# Tuning a minibinder against a yippee-like protein

The target is a yippee-like protein from flowering plants (Mesangiospermae), and the starting design is a helical minibinder of 78 residues. All structures and binding effects here are computed, not measured.

Target: MGRLFVLTLEGKIYSCKHCGTHLALSESIVSKSFHCRHGKAYLFSKVVNVTSGEIENRMMMTGMHTVADIFCVCCGSIVGWKYETAHEKSQKYKEGKSVLERFKISGPDGSHYWASHETHVAGSDADDV

Starting design: QLELSEKLIEFLRKLKRFVRRYFSEDDPEYIALMAAIMRILNRQVEANGGDEELIAFVQAFAEIMGLGDQPPNQRRNQ

Predicted structure:
């Protein structure tokens, strides 16, 4: 059954860059120290208004995980992935949480992020932990 | 409770700044080294019965060093 509801959030909202659908609250950010192929990504404890793709195994720098891509329910854009399981005990805190790729979202201030391919280096070395 | 000491966290942040002065995040040797360190640390977590302090250290290390995860390969991009 496809999603017929779109939740409206209140507060400091991250939204789908393509269609503006609300995806997560800033207060749900667990970490800003994640990366995707095209730059920085943020780990959120809760993300709404997404659908999940196939679960697949993925070896990461931190160990083996199973994840599913997540898509905006309104426009279908891929916006990140959800951790289903983490093999390593140190990484189990990610289970059930989702990553939103920064260049796929707009911040609470309406800020937009560009893929790091257009600049020089994927990601940032800012000290924001 | 599960908080690491402020001195250890400060050390890790200083280490990150030093390493990033000389290595970029996409340097293959840096990536290989960080992956190897993570494998060793995770092995030690298992060898020590999932010791909570060690788990907290490994989490902090990965967080501070920015050892984020990659998206699936089948994702089409620009």
């Amino acid at each position: 059954m496809g999603r017929l509801f779109v939740l409206t959030l209140e507060g400091k909202i991250y939204s789908c860059k393509h269609c503006g659908t609300h995806l997560a609250l800033s207060e749900s950010i667990v970490s800003k120290s994640f990366h995707c192929r095209h730059g920085k990504a943020y780990l959120f404890s809760k993300v709404v208004n997404v659908t999940s793709g196939e679960i697949e195994n993925r070896m990461m720098m931190t160990g083996m995980h199973t994840v599913a891509d997540i898509f905006c329910v309104c426009c279908g854009s891929i916006v990140g992935w959800k951790y289903e399981t983490a093999h390593e005990k140190s990484q189990k805190y990610k289970e059930g949480k989702s990553v939103l790729e920064r260049f796929k979202i707009s911040g609470p201030d309406g800020s937009h992020y560009w893929a790091s391919h257009e600049t020089h280096v994927a990601g940032s070395d800012a000290d924001d932990v | 409770q599960l908080e690491l000491s402020e001195k250890l966290i400060e050390f890790l942040r200083k280490l990150k700044r030093f390493v990033r002065r000389y290595f970029s995040e996409d340097d293959p040797e840096y990536i290989a080294l960080m992956a190897a360190i993570m494998r060793i640390l995770n092995r030690q977590v298992e060898a020590n019965g999932g010791d909570e302090e060690l788990i907290a250290f490994v989490q902090a290390f990965a967080e501070i060093m920015g050892l984020g995860d990659q998206p699936p390969n089948q994702r089409r991009n620009q």

The binder's second helix lays Ile31, Met34 and Met38 against the target's Met61–Thr62 loop. Further along, binder Asn42, Val45 and Glu46 meet target Glu88, Lys89 and Ser90. From the third helix, Val58 and Gln59 reach target Ser90 and Tyr93, while Glu63 hydrogen-bonds to target Ser31 and Ser33. The binder's tail then runs past target His35, Met60 and Trp81.

Each mutant is compared with its parent, the best design so far. Mutations always refer to the binder.

## 1. R13L/E25H/Q74H

R13L/E25H/Q74H decreases the binder's predicted affinity. Leu13, in the first helix, gains a contact with target Val129, but loop residue 25 trades its hydrogen bond to target His35 for simple packing. His74 makes no lasting contact, and binder Glu63 loses its bond to target Ser33. The lost hydrogen bonds may outweigh the new packing, and the parent stays.

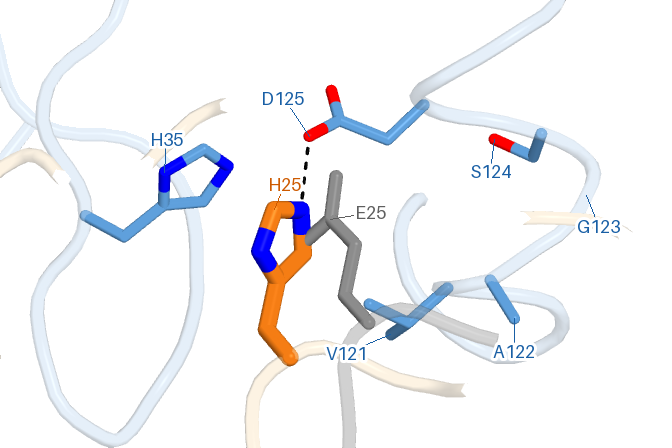
E25H near target His35 and Val121–Asp125, with the old side chain gray, the new one orange and target residues blue. Throughout, dashed lines are the polar contacts of just the one model drawn; the text follows the consensus of the predictions, so the two can differ.

## 2. R17A/R20M/V58P

R17A/R20M/V58P seems unfavorable to binding in the model and is dropped. No reliable bound arrangement emerges. Neither first-helix arginine had a steady hold on the target, whereas Val58 rested on target Ser90. Proline lacks a backbone amide hydrogen and could disrupt the third helix, making it the likeliest suspect.

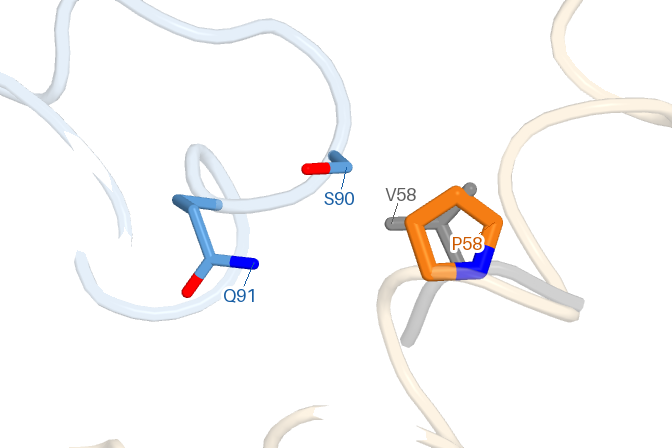
V58P beside target Ser90 and Gln91.

## 3. E52A/N73D/R75P

With E52A/N73D/R75P in place, the binder is predicted to outbind its parent. Position 52, in the third helix, stays off the target. In the tail, Asp73 now grazes target Arg37, a suitable partner for an acid, while Pro75 gives up the arginine's faint contact with target Asp69. Such small shifts do not clearly explain the gain. All three mutations are carried forward.

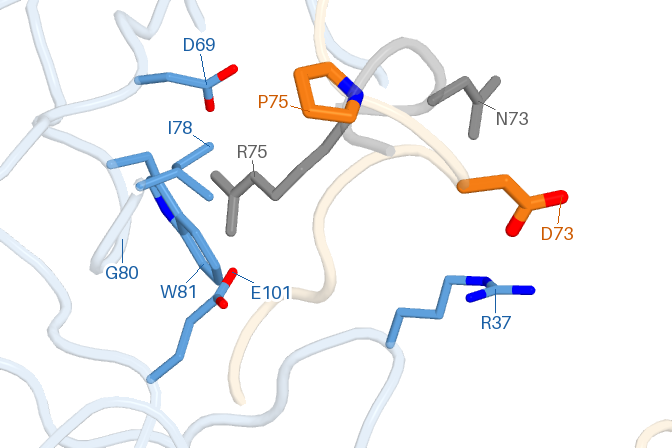
N73D and R75P near target Arg37, Asp69 and Trp81.

## 4. Q59H/G66H/Q70E

Q59H/G66H/Q70E is expected to hurt binding badly, and the parent stands. The model cannot place this mutant with confidence. In the parent, Gln59 bonds to the backbone of target Ser90 and leans on Tyr93, Gly66 bonds through its backbone to target His35, and Gln70 touches target Cys36. Histidine may lack glutamine's reach or glycine's freedom to turn, though no single cause is isolated.

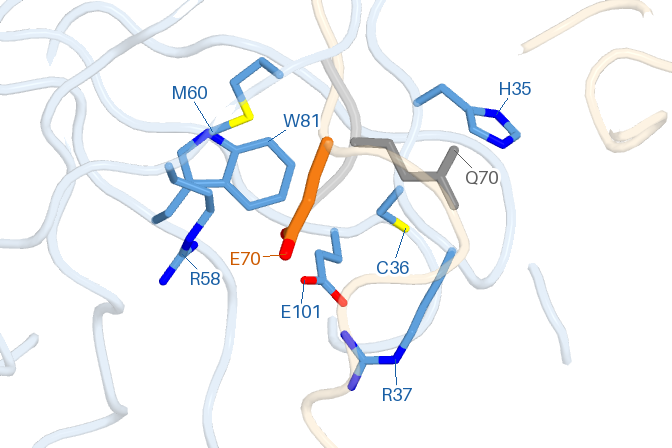
Q70E near target His35, Cys36, Arg37 and Trp81.

## 5. A35G/I55L/G66E

A35G/I55L/G66E strongly disfavors predicted binding and is discarded. Yet Leu55 sits more firmly on target Lys89 and Ser90, and Glu66 keeps the backbone bond to target His35 while adding a salt bridge to Lys40. Gly35 skims target Met61, as alanine did. The contacts do not explain the drop. The cost may be internal, since glycine tends to destabilize helices and ease tight turns, and this mutant moves one from loop to helix.

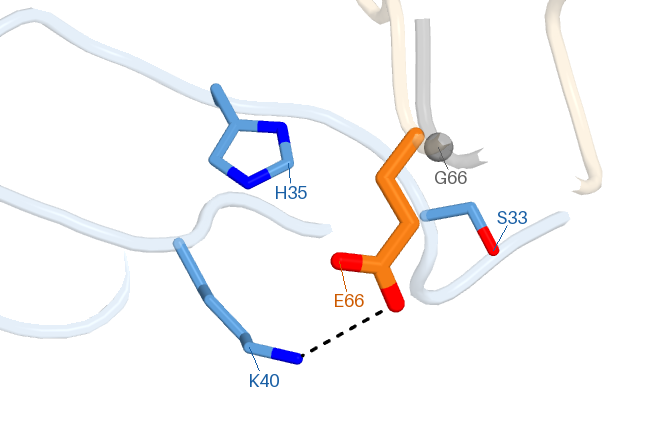
G66E with target Ser33, His35 and Lys40.

## 6. E46Y/Q59S/P71A

E46Y/Q59S/P71A sharply lowers computed affinity, so the parent remains. The mutant's position on the target is uncertain. Glu46 had formed a salt bridge with target Lys89, despite lying near the like-charged Glu88, and tyrosine cannot supply that charge. Ser59 is probably too short to reach the backbone of target Ser90, and Ala71 removes a ring that lay on target Trp81.

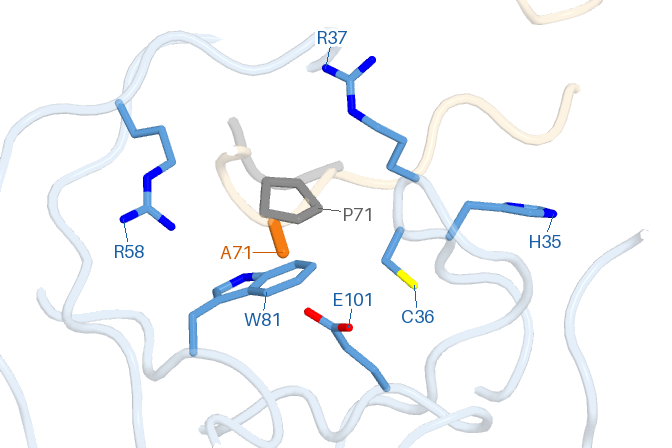
P71A near target Cys36, Arg37 and Trp81.

## 7. D69G

D69G appears highly favorable to predicted binding and becomes the new parent. In the tail, the aspartate had looked well placed, with hydrogen bonds to target Thr62 and Tyr83 and a salt bridge to Lys94. Glycine only brushes target Phe34, His35, Met60, Trp81 and Tyr83. Meanwhile, binder Gln70 takes up backbone pairing with target His35, Met38 gains target Met61, and Arg76 pairs with the target's own Asp69. The binder's backbone bonds to target Ser33 disappear.

This mutation stands alone, so it earns the credit. Glycine plausibly lets the tail settle differently and avoids the cost of stripping water from a charge in a largely aromatic pocket.

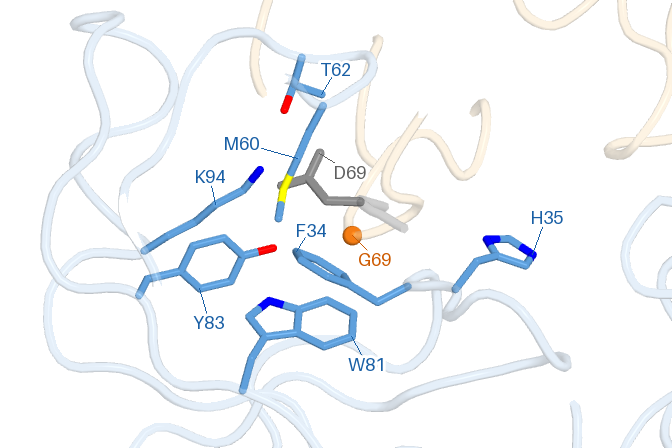
D69G among target Phe34, Met60, Trp81, Tyr83 and Lys94.

## 8. E25I/V58T/G69D

Carrying E25I/V58T/G69D, the binder is predicted to fall far short of its parent, which is kept. The restored Asp69 regains its polar contacts with target Thr62, Tyr83 and Lys94, and binder Gln70 loses its backbone pairing with target His35. Ile25 touches His35 without hydrogen bonding, while Thr58 still meets target Ser90. The blame may be shared, but the result fits a preference for glycine at binder position 69.

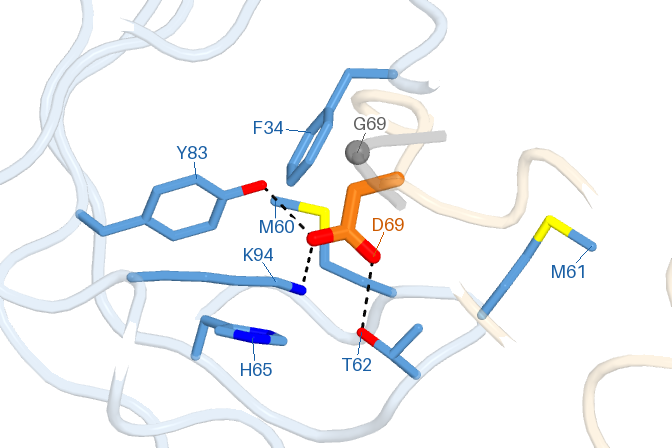
G69D near target Met60, Thr62, Tyr83 and Lys94.

## 9. E25D/D26R/E63Y

E25D/D26R/E63Y seems to hurt modelled binding severely and is set aside. No dependable complex is found. The shorter Asp25 may miss target His35, and Arg26 reverses a charge that lay at the edge of target His120. Tyr63 puts a bulky ring where glutamate bonded to target Ser31 and Ser33.

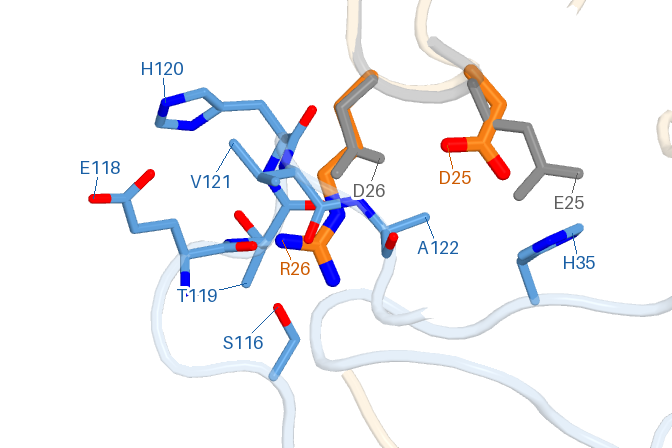
E25D and D26R, laid onto the parent's pose, near target His35 and His120.

## 10. D26T/A62L/Q70Y

D26T/A62L/Q70Y weighs heavily against predicted binding, leaving the parent in place. How this mutant would dock is unclear. Asp26 was peripheral, but Ala62 in the third helix just touched target Thr62, and Gln70 lay against target His35 and Met61. Leucine and tyrosine may be too large for these spaces.

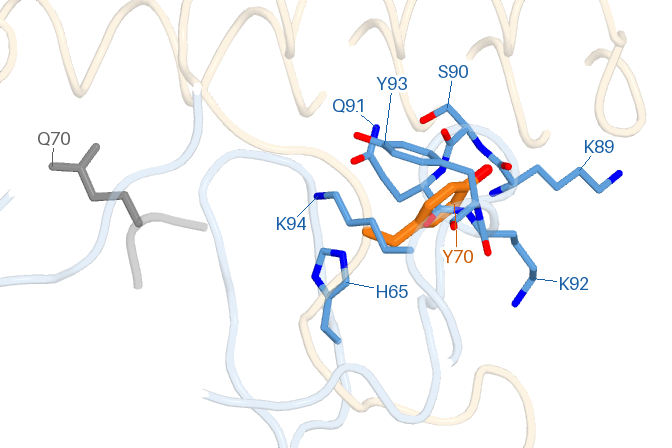
Q70Y, laid onto the parent's pose, near target His65 and Lys89–Lys94.

## 11. L67K/P72V/N77L

L67K/P72V/N77L greatly reduces expected affinity and is not retained. The model settles on no convincing placement. Lys67 brings a charge to where leucine covered the nonpolar target Met61, and Val72 removes a rigid proline from beside target Met60. Asn77 had no stable contact to lose.

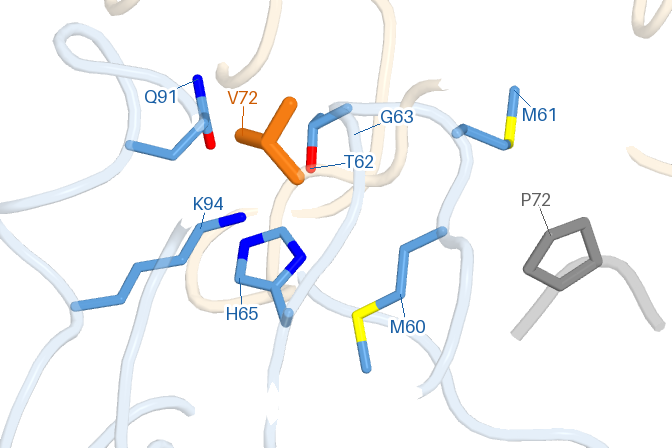
P72V, laid onto the parent's pose, near target Met60, Met61 and Thr62.

## 12. G49S/L67A/Q74G

G49S/L67A/Q74G looks very unfavorable to binding in the prediction, and the parent continues. Again the complex is poorly defined. Loop residues Gly49 and Gln74 only skirted the target, the former at Lys89 and the latter at Arg37, Asn57 and Arg58. Leu67 made the substantial contact, with target Met61. Both lysine and alanine there accompany large losses, suggesting a need for hydrophobic bulk, although neither is tested alone.

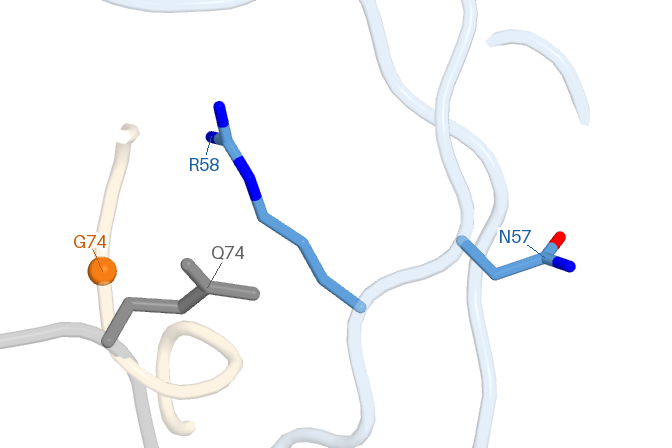
Q74G, laid onto the parent's pose, near target Asn57 and Arg58.

## 13. G68D

With G68D, the binder is predicted to roughly match its parent, so the mutation is not adopted. In the tail, Asp68 keeps the backbone pairing with target His35, lies on Phe34 and forms a salt bridge with Lys94. Binder Gln70 also reaches target Trp81. However, binder Glu25 releases target His35, and Glu63 releases target Ser31 and Ser33. The gains and losses may cancel.

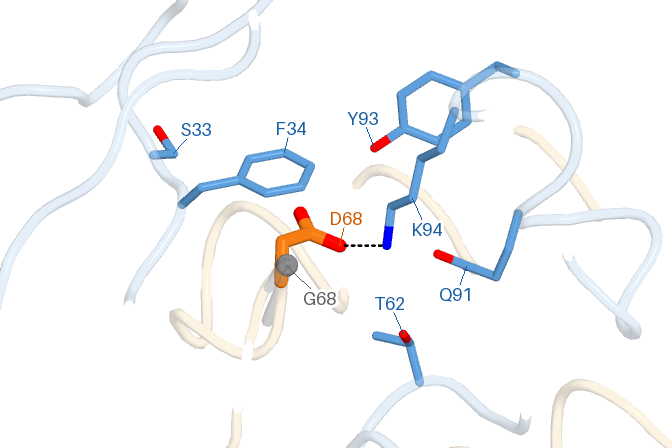
G68D near target Ser33, Phe34 and Lys94.

## 14. M34I/M38Q/I55F

M34I/M38Q/I55F is computed to harm binding greatly and is rejected. No trustworthy binding mode appears. Met38 had covered target Met61 and Thr62, for which polar glutamine is probably a poor fit. Met34 lightly touched target Met61, and Ile55 target Lys89 and Ser90. Changing their shapes could also disturb how the second and third helices pack.

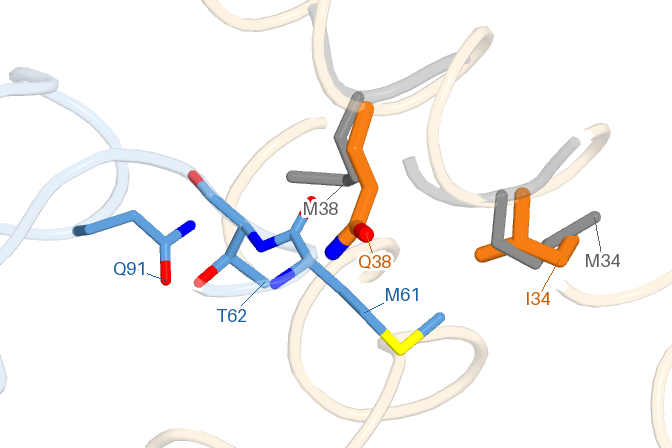
M34I and M38Q, laid onto the parent's pose, near target Met61 and Thr62.

## 15. E25R/A35V/G68D

E25R/A35V/G68D favors predicted binding and yields the next parent. Arg25 both hydrogen-bonds to target His35 and lies against it, while Val35 offers target Met61 a larger nonpolar side chain. Asp68 again engages target Phe34 and Lys94. Binder Gln70 gains target Cys36 and Trp81, and Pro71 gains target Met60. Binder Met38 slips off target Met61, and Glu63 loses its bonds to the target serines.

Because G68D alone was about neutral, the gain probably needs Arg25, Val35 or both, perhaps acting together with Asp68.

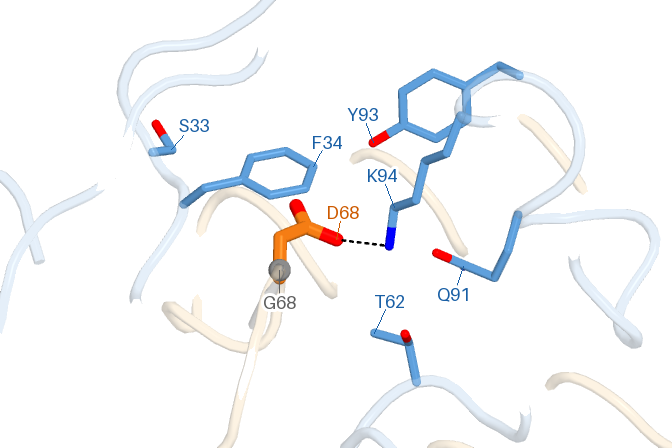
G68D beside target Phe34, Tyr93 and Lys94.

## 16. K16R/D68N/D73K

K16R/D68N/D73K leaves predicted affinity about unchanged, and the parent is retained. Arg16 loses the salt bridge from the first helix to target Asp128, and Lys73 loses the one to target Arg37. Asn68 keeps its contacts with target Phe34 and His35, and holds Lys94 by a hydrogen bond instead. Binder Glu63 regains target Ser31, while the tail loses some packing. These charge pairs appear dispensable, perhaps because water competes for them.

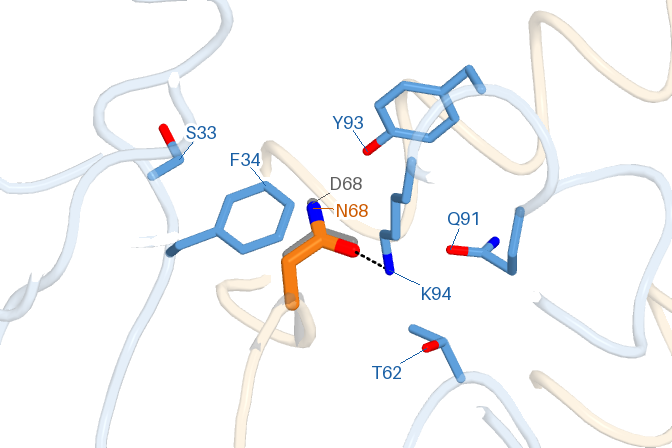
D68N near target Ser33, Phe34 and Lys94.

## What this target wants from a binder

The best design is mutant 15, which carries E25R/A35V/E52A/G68D/D69G/N73D/R75P. It is predicted to bind far better than the starting design, with a confidently modelled interface.

Final design: QLELSEKLIEFLRKLKRFVRRYFSRDDPEYIALMVAIMRILNRQVEANGGDAELIAFVQAFAEIMGLDGQPPDQPRNQ

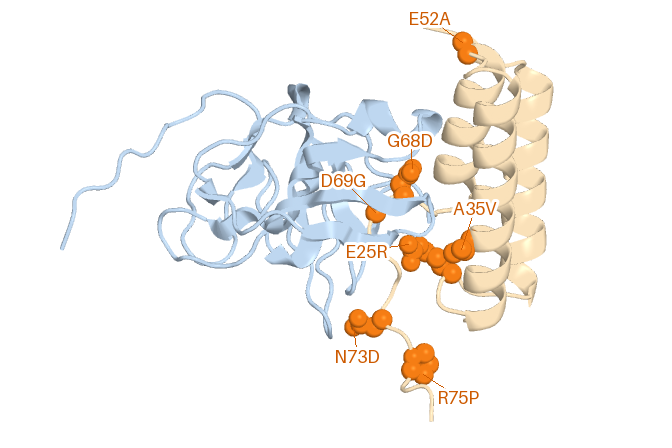
The final complex, with the target pale blue, the binder pale orange and the side chains that differ from the start as orange spheres.

The predictions favor nonpolar cover for target Met60, Met61 and Thr62, supplied by binder Ile31, Val35, Met38, Leu67 and Pro71. At the target's Glu88–Tyr93 stretch, they favor keeping binder Asn42 and Gln59 for hydrogen bonds, Val45, Ile55 and Val58 for packing, and Glu46 opposite target Lys89. Most of these preferences rest on modelled contacts and grouped mutations.

The clearest preference is for glycine over aspartate at binder position 69, with the backbones of residues 68 and 70 pairing with target His35. Binder position 25 seems to suit a long polar side chain that can also bond to His35. Position 68 accepts aspartate or asparagine facing target Lys94, and the salt bridges from binder positions 16 and 73 look optional.

The predictions argue against proline or glycine within the contacting helices, charged or small residues at binder position 67, and added bulk at positions 62 and 70. They also caution against judging a side chain by its contacts alone, since removing a well-connected aspartate gives the largest computed gain here.